The target was the thiol:disulfide interchange protein DsbA from a Gammaproteobacteria bacterium.

Target sequence: MFWYYCPHCFNVEPLVEGWLKKLPESATFIRQPAVFSDRWVNGAIYYYVLEQLGEVDRLHGALFDAIHLYKTPFIDNEDFINWLVNNGVDKVKASNAFKSFSVRIKVNKSKLNTVKYKTSGVPTFVVNGKYWVDTKHAGGEKRLFKVLDYLIQKESQ

Starting minibinder sequence: PLELRLDAEVVRREGGTVYRVRRGDVDIRIFAYDDEDRAFAVAVLKWSSGRYERYSAWIPYSEIEKVRTAEELVELVKRYA

This is the structural model for those sequences.
């Protein structure tokens, strides 16, 4: 679970990216934006817009960088649409993704999942719906991924 | 450990080091672990148009240690990406 405006999520994202390149094919990784309050909703919208457009692999990390390295403000939906267009996305497709019922449904599911998983913050990792792991509980970012590898191997038996 | 040959910001973390090279519109982060011989590098180029190019890869320390400029580092990350 993550939020595009979370500084810790931004710092961890490259570590996740490197870890995913080594992930066993038997494991599936699913991103889930968190929505703890109304101010988090735009982060979930941006993620599911990227997903709807098939742009997660290309633009997920770039969006974190736009917010935290380059301080792109994204004041309204048109600012995010313009960012997508500048990055090679068709304007009509970008606008339609924002209007899509599929994106709206997934954003509402993110609100429900944030409550369901009872996470205390982000980033948080959930293994098979059984184990909740974050940096604090693992004892550091390096240990986080060692704990995740252990749990994935354990659950693959 | 990684012996980087160009000027970088150094951030110490548990079990590793993050090197950050910022030159104009280029931003490169190198995630190096004390007990490994490869680092994960992320290179970001922001164009004046607002377009982003982003490359990331695991790269051997031996290759990173040869690089002397940010431009060479970007090309190295692109090669391994």
């Amino acid at each position: 679970m993550f939020w595009y405006y979370c500084p810790h999520c931004f710092n961890v994202e490259p570590l996740v990216e490197g870890w995913l390149k080594k992930l066993p094919e038997s494991a599936t990784f699913i991103r889930q934006p968190a929505v703890f309050s109304d101010r988090w909703v735009n982060g979930a919208i941006y993620y599911y817009v990227l997903e709807q457009l098939g742009e997660v692999d290309r633009l997920h990390g770039a969006l974190f960088d736009a917010i935290h390295l380059y301080k792109t403000p994204f004041i309204d939906n048109e600012d995010f649409i313009n960012w997508l267009v500048n990055n090679g996305v068709d304007k009509v497709k970008a606008s339609n993704a924002f209007k899509s019922f599929s994106v709206r449904i997934k954003v509402n599911k993110s609100k429900l999942n944030t409550v369901k998983y009872k996470t205390s913050g982000v980033p948080t990792f959930v293994v098979n719906g059984k184990y909740w792991v974050d940096t604090k509980h693992a004892g550091g970012e390096k240990r986080l991924f060692k704990v995740l590898d252990y749990l994935i191997q354990k659950e693959s038996q | 450990p990684l012996e980087l040959r160009l000027d970088a910001e150094v951030v110490r973390r548990e079990g590793g080091t993050v090197y950050r090279v910022r030159r104009g519109d280029v931003d490169i982060r190198i995630f190096a672990y004390d007990d490994e011989d490869r680092a994960f590098a992320v290179a970001v180029l922001k164009w004046s148009s607002g377009r982003y190019e982003r490359y990331s890869a695991w790269i051997p320390y031996s290759e990173i240690e040869k690089v002397r400029t940010a431009e060479e580092l970007v090309e190295l990350v692109k090669r391994y990406a």

All structures and effects on binding described here were predicted by computer, and none was measured.

The first variant carried G50E, and the modelled interaction became much weaker. The binder's Gly50, in strand 5, had only grazed the target's Asn86 and Asn87. With glutamate there, no reliable binding mode emerged. Glycine needs little room and tolerates unusual backbone angles, and either property may have mattered. The starting design remained the parent sequence.

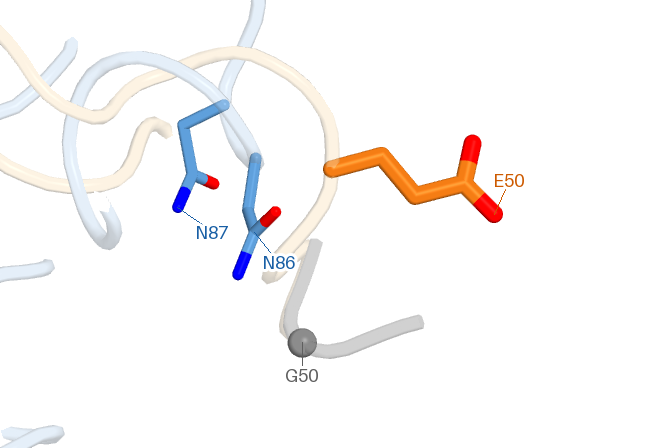
G50E near the target's Asn86 and Asn87, with the variant laid onto the earlier pose, the old residue in gray, the new in orange and target residues in blue. Here and below, any dashes link polar atoms that lie close in one sampled model; the text counts only contacts that most of the models share.

With D27A, the modelled interaction got stronger. Asp27, in binder strand 3, had rested against the target's Leu69, whereas alanine only brushed Leu69 and Tyr70. Elsewhere, the binder's Val42 now met the target's Pro14, its Val44 met Asp65, and its Tyr52 hydrogen-bonded to Thr72. Removing a charge from beside a hydrophobic side chain may have let the sheet settle more closely. This variant became the parent sequence.

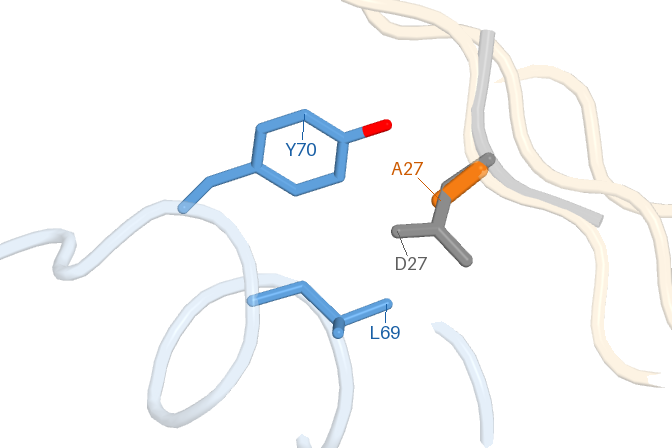
D27A beside the target's Leu69 and Tyr70.

Y52H/A57L, both in strand 5, weakened the modelled interaction greatly. The binder's Tyr52 had lain against the target's Ala66, Tyr70 and Trp83 and hydrogen-bonded to Thr72. Histidine kept only the Tyr70 contact and a backbone hydrogen bond to Asn87. Leu57, like the alanine before it, hardly reached the target's Lys21. The smaller ring probably filled the site around Trp83 less well, but the mutations arrived together and their effects could not be separated. Neither was kept.

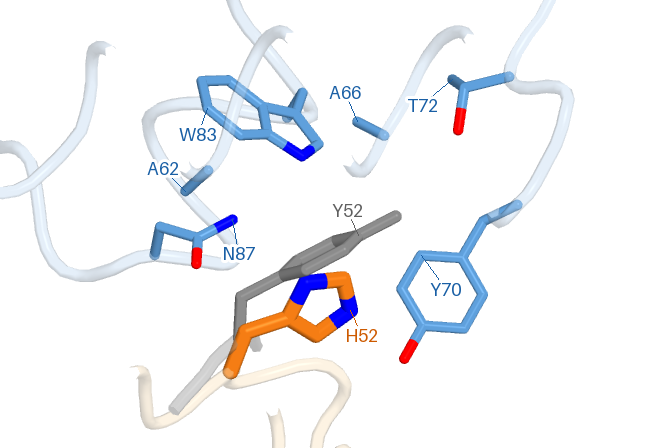
Y52H among the target's Ala62, Ala66, Tyr70, Thr72, Trp83 and Asn87.

Y52Q gave a weaker modelled interaction and was set aside. Glutamine still touched the target's Ala66, Tyr70 and Trp83, and it added hydrogen bonds to Trp83 and the Ala62 backbone. However, the bond to Thr72 went, as did a backbone bond from the binder's Gly50 to Asn87. New polar contacts apparently could not replace a broad aromatic ring in this largely hydrophobic site.

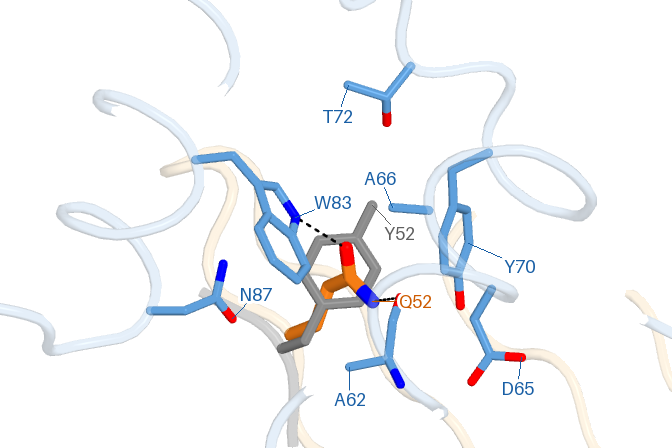
Y52Q with the target's Ala62, Asp65, Ala66, Tyr70, Thr72, Trp83 and Asn87.

Next came R29Y/E36A, for which the modelled interaction was far weaker. In the parent sequence, Arg29 on strand 3 lay against the target's Phe10 and formed a salt bridge with Asp65, while Glu36, in a binder loop, paired with the target's Lys22 and Lys142. The variant lacked both charges, had no trustworthy placement on the target and was dropped. This comparison could not show how much each mutation contributed.

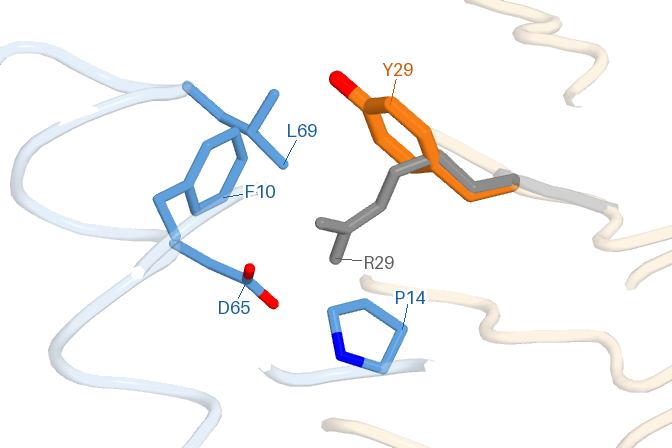
R29Y laid onto the earlier pose, near the target's Phe10, Pro14, Asp65 and Leu69.

R13E/G50H made the modelled interaction much weaker, and no dependable complex was predicted. Arg13, in binder strand 1, had formed a salt bridge with the target's Glu141, so glutamate would put like charges together. Histidine at binder position 50 added bulk where the glycine backbone bonded to the target's Asn87. Either could have been responsible, and both were discarded.

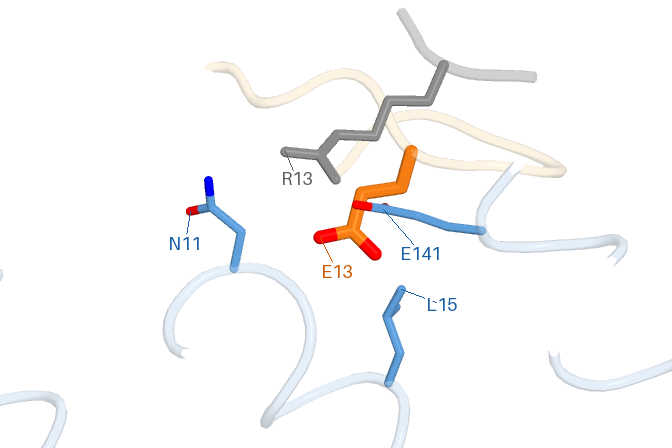
R13E laid onto the earlier pose, near the target's Asn11, Leu15 and Glu141.

R29K caused a large drop in the strength of the modelled interaction. Lysine preserved the positive charge, yet it lost the salt bridge to the target's Asp65 and only skimmed Phe10. The binder's Val42 and Arg54 also lost touch with the target's Pro14 and Ala62, respectively. Arginine's longer reach and flat guanidinium group probably allowed it to serve the aromatic ring and the acid at once. Arg29 stayed.

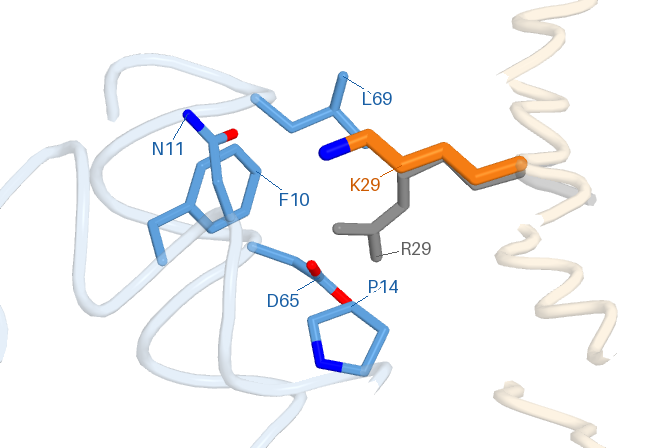
R29K with the target's Phe10, Asn11, Pro14, Asp65 and Leu69.

When R29Y was made alone, the modelled interaction was much weaker. Tyrosine lay against the target's Leu69 and Tyr70 instead of Phe10 and Asp65. The binder also lost hydrogen bonds from its Asp25 backbone to Tyr70 and from its Tyr52 to Thr72. This mutation was therefore harmful without E36A, and it was rejected. Neither a charge alone nor a flat ring alone seemed able to do arginine's job.

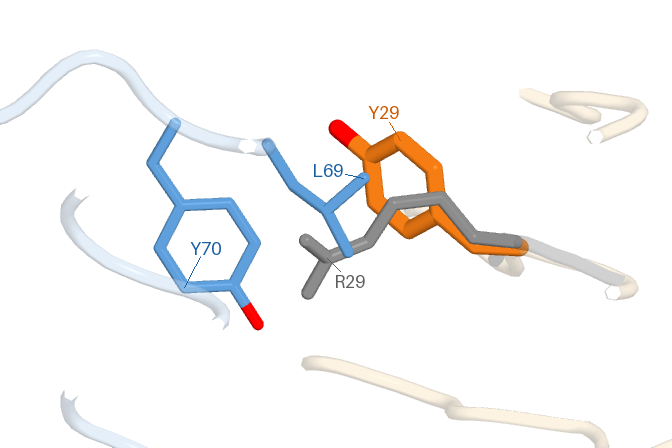
R29Y by the target's Leu69 and Tyr70, with the old binder laid onto the new pose.

E36I left the modelled interaction far weaker, with no credible binding mode. The binder's loop glutamate had bridged to the target's Lys22 and Lys142, and isoleucine could offer those lysines no charge. Lost electrostatic pairing was a plausible cause, although a branched hydrophobic residue might also have disturbed the loop. The parent sequence was unchanged.

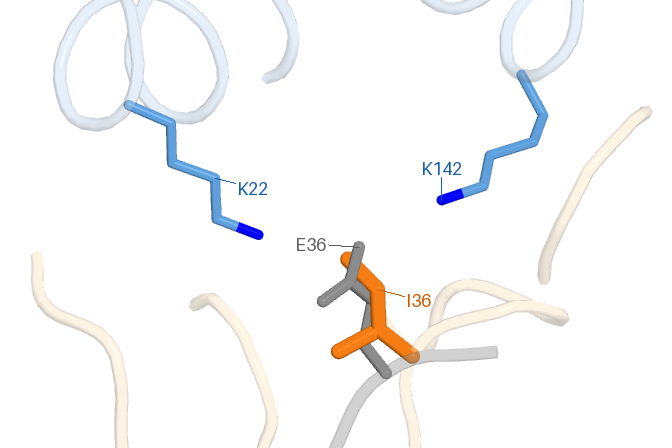
E36I laid onto the earlier pose, near the target's Lys22 and Lys142.

The modelled interaction weakened with R22Y. Arg22, in binder strand 2, had hydrogen-bonded to the backbone of the target's Leu69 and leaned on Tyr70. Tyrosine made only glancing contact with Leu69, and the binder's Asp25, Val42 and Val44 lost contacts as well. A long, flexible hydrogen-bond donor seemed to suit this edge of the site better than a rigid ring, and arginine was retained.

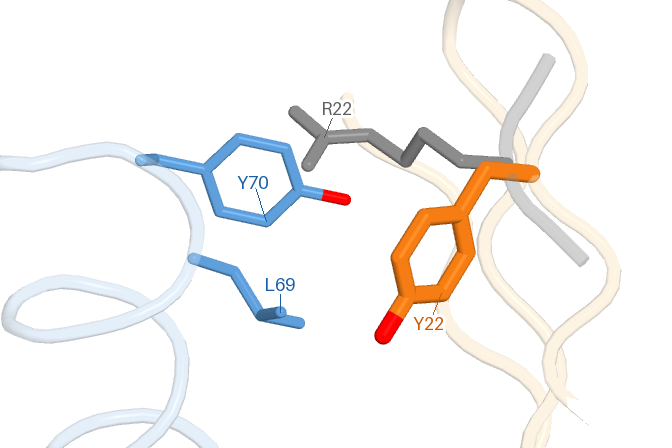
R22Y beside the target's Leu69 and Tyr70.

E14W produced a much weaker modelled interaction. Glu14, in a binder loop, had sat against the target's Arg143, while tryptophan lay against His8 and Asn11. The binder's Tyr33 lost its contact with the target's Lys142, its Asp35 lost a salt bridge to Lys146, and its Arg38 came close to the similarly charged Lys22. The bulky ring appeared to shift the binder away from favorable pairings with this basic patch, and it was not kept.

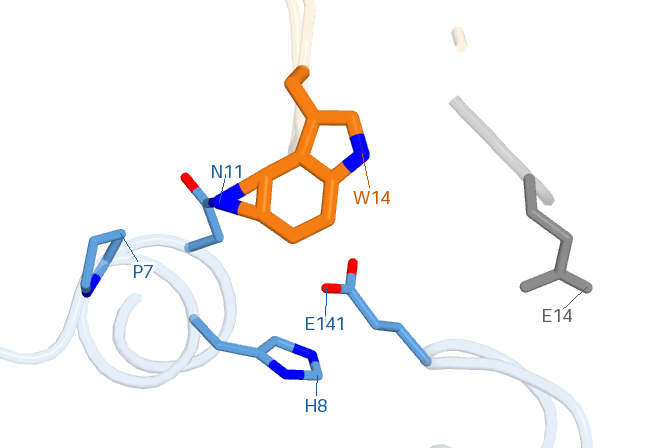
E14W near the target's Pro7, His8, Asn11 and Glu141, with the old binder laid onto the new pose.

For R22A/G50K, the modelled interaction was far weaker and the binder's placement was unreliable. Alanine could not make Arg22's hydrogen bond to the target's Leu69, and lysine put a long side chain beside the target's Asn87. The individual effects were unresolved, and both mutations were dropped. Still, acidic, aromatic and basic replacements for Gly50 had now all accompanied the loss of a convincing complex, which pointed to space or backbone shape more than charge.

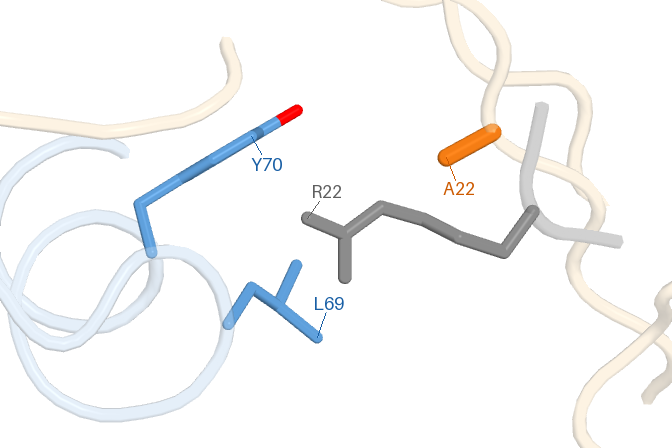
R22A laid onto the earlier pose, near the target's Leu69 and Tyr70.

L45F sharply weakened the modelled interaction. Leu45, in binder strand 4, had scarcely touched the target's Tyr70, yet the phenylalanine variant had no convincing pose. So faint a contact did not explain the result, though the larger ring might have disrupted the binder's own packing. The mutation was abandoned.

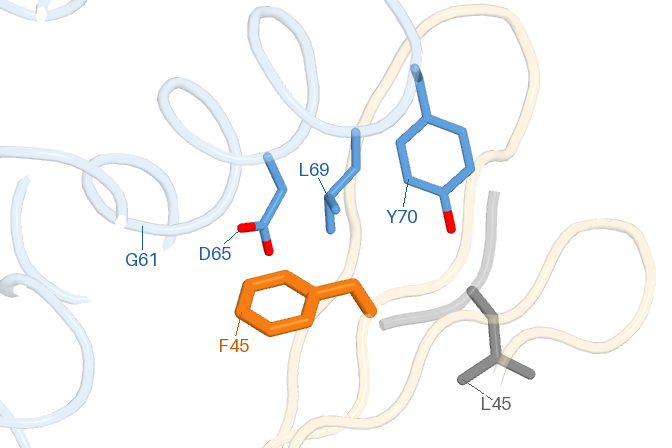
L45F laid onto the earlier pose, with the target's Gly61, Asp65, Leu69 and Tyr70.

R20K strengthened the modelled interaction. Arg20, in binder strand 2, had just reached the target's Asn11, and lysine made no consistent contact with the target. The salt bridge between the binder's Asp35 and the target's Lys146 also disappeared, so the contacts offered no explanation for the gain. R20K joined D27A in the parent sequence.

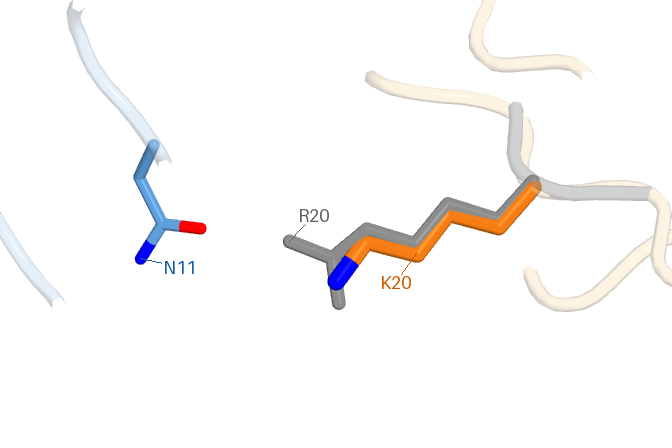
R20K near the target's Asn11.

On this new parent sequence, Y52Q made the modelled interaction much weaker. The binder adopted a different pose, in which glutamine only grazed the target's Ala62, without tyrosine's contacts to Ala66, Tyr70, Trp83 and Asn87. The same mutation had thus been unfavorable in both backgrounds, more severely here, supporting the idea that the tyrosine ring helped hold the binder in place. Tyr52 remained.

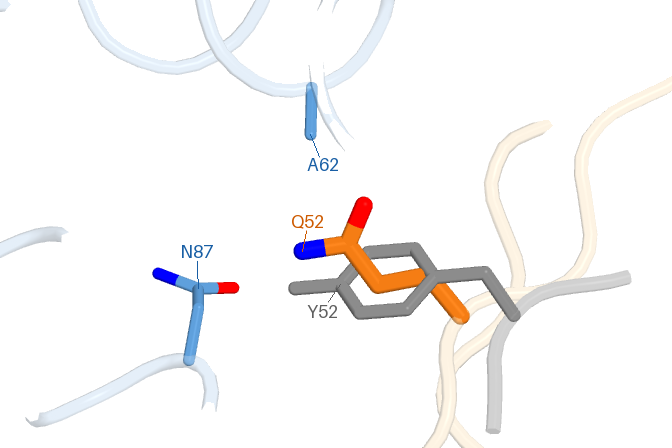
Y52Q near the target's Ala62 and Asn87, with the old binder laid onto the new pose.

With L45I/Y61K, the modelled interaction became stronger. Isoleucine at binder position 45 touched the target's Tyr70 as lightly as leucine had, and neither tyrosine nor lysine at position 61, in the binder's helix, made lasting contact with the target. The contacts did not account for the improvement. An effect on the binder's own fold was possible, but neither mutation could be credited alone. Both were carried forward.

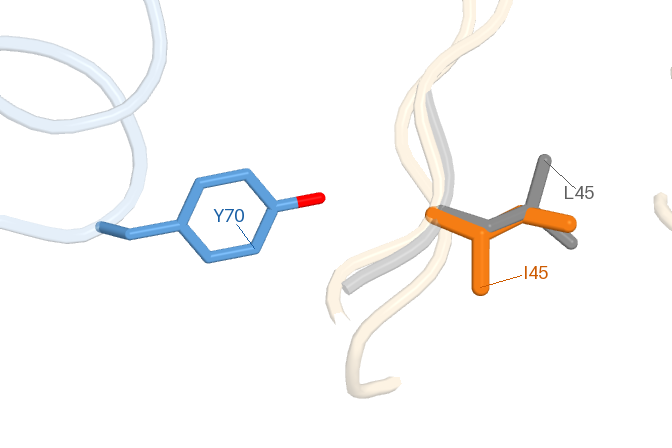
L45I near the target's Tyr70.

That variant was the best overall. It carried R20K, D27A, L45I and Y61K, and its modelled interaction was far stronger than that of the starting design, with a confidently predicted interface.

Final sequence: PLELRLDAEVVRREGGTVYKVRRGDVAIRIFAYDDEDRAFAVAVIKWSSGRYERYSAWIPKSEIEKVRTAEELVELVKRYA

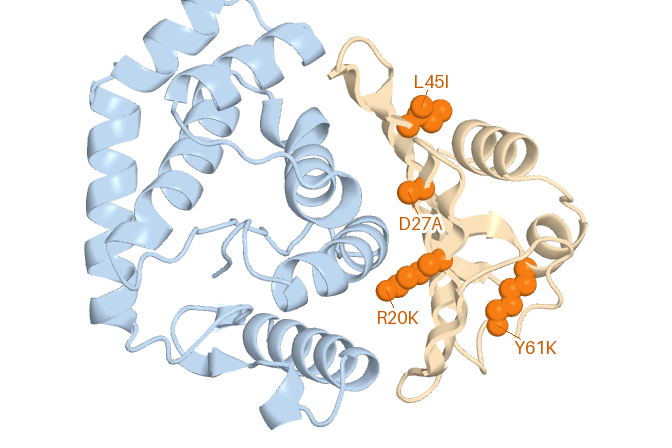
The final complex, with the target in pale blue, the binder in pale orange and side chains that differ from the start as orange spheres.

Taken together, the predictions favored a binder sheet lying across the target's helices. The best-supported anchors were the binder's Tyr52, whose ring met the target's Ala66, Tyr70 and Trp83, and its Arg29, which joined Phe10 and Asp65. They also favored arginine at binder position 22, reaching the target's Leu69 backbone, and glycine at 50, beside Asn87. Acidic loop residues at binder positions 14 and 36 were preferred to hydrophobic ones near the target's Lys22, Lys142 and Arg143.

Other contacts in the final model were never tested by mutation. The binder's Phe31, Phe40, Val42 and Trp58 covered the target helix running from Pro14 to Lys22, its Arg54 paired with Glu17 and Asp65, and its Tyr33 and Asp35 met Lys142.

The gains came from positions with little or no target contact in the final design, where the predictions favored a small, uncharged residue at binder position 27, lysine at 20, and isoleucine at 45 together with lysine at 61. They argued against adding bulk at 45 or 50, removing the loop acids, or replacing Tyr52 or Arg29, even with a side chain that looked chemically similar.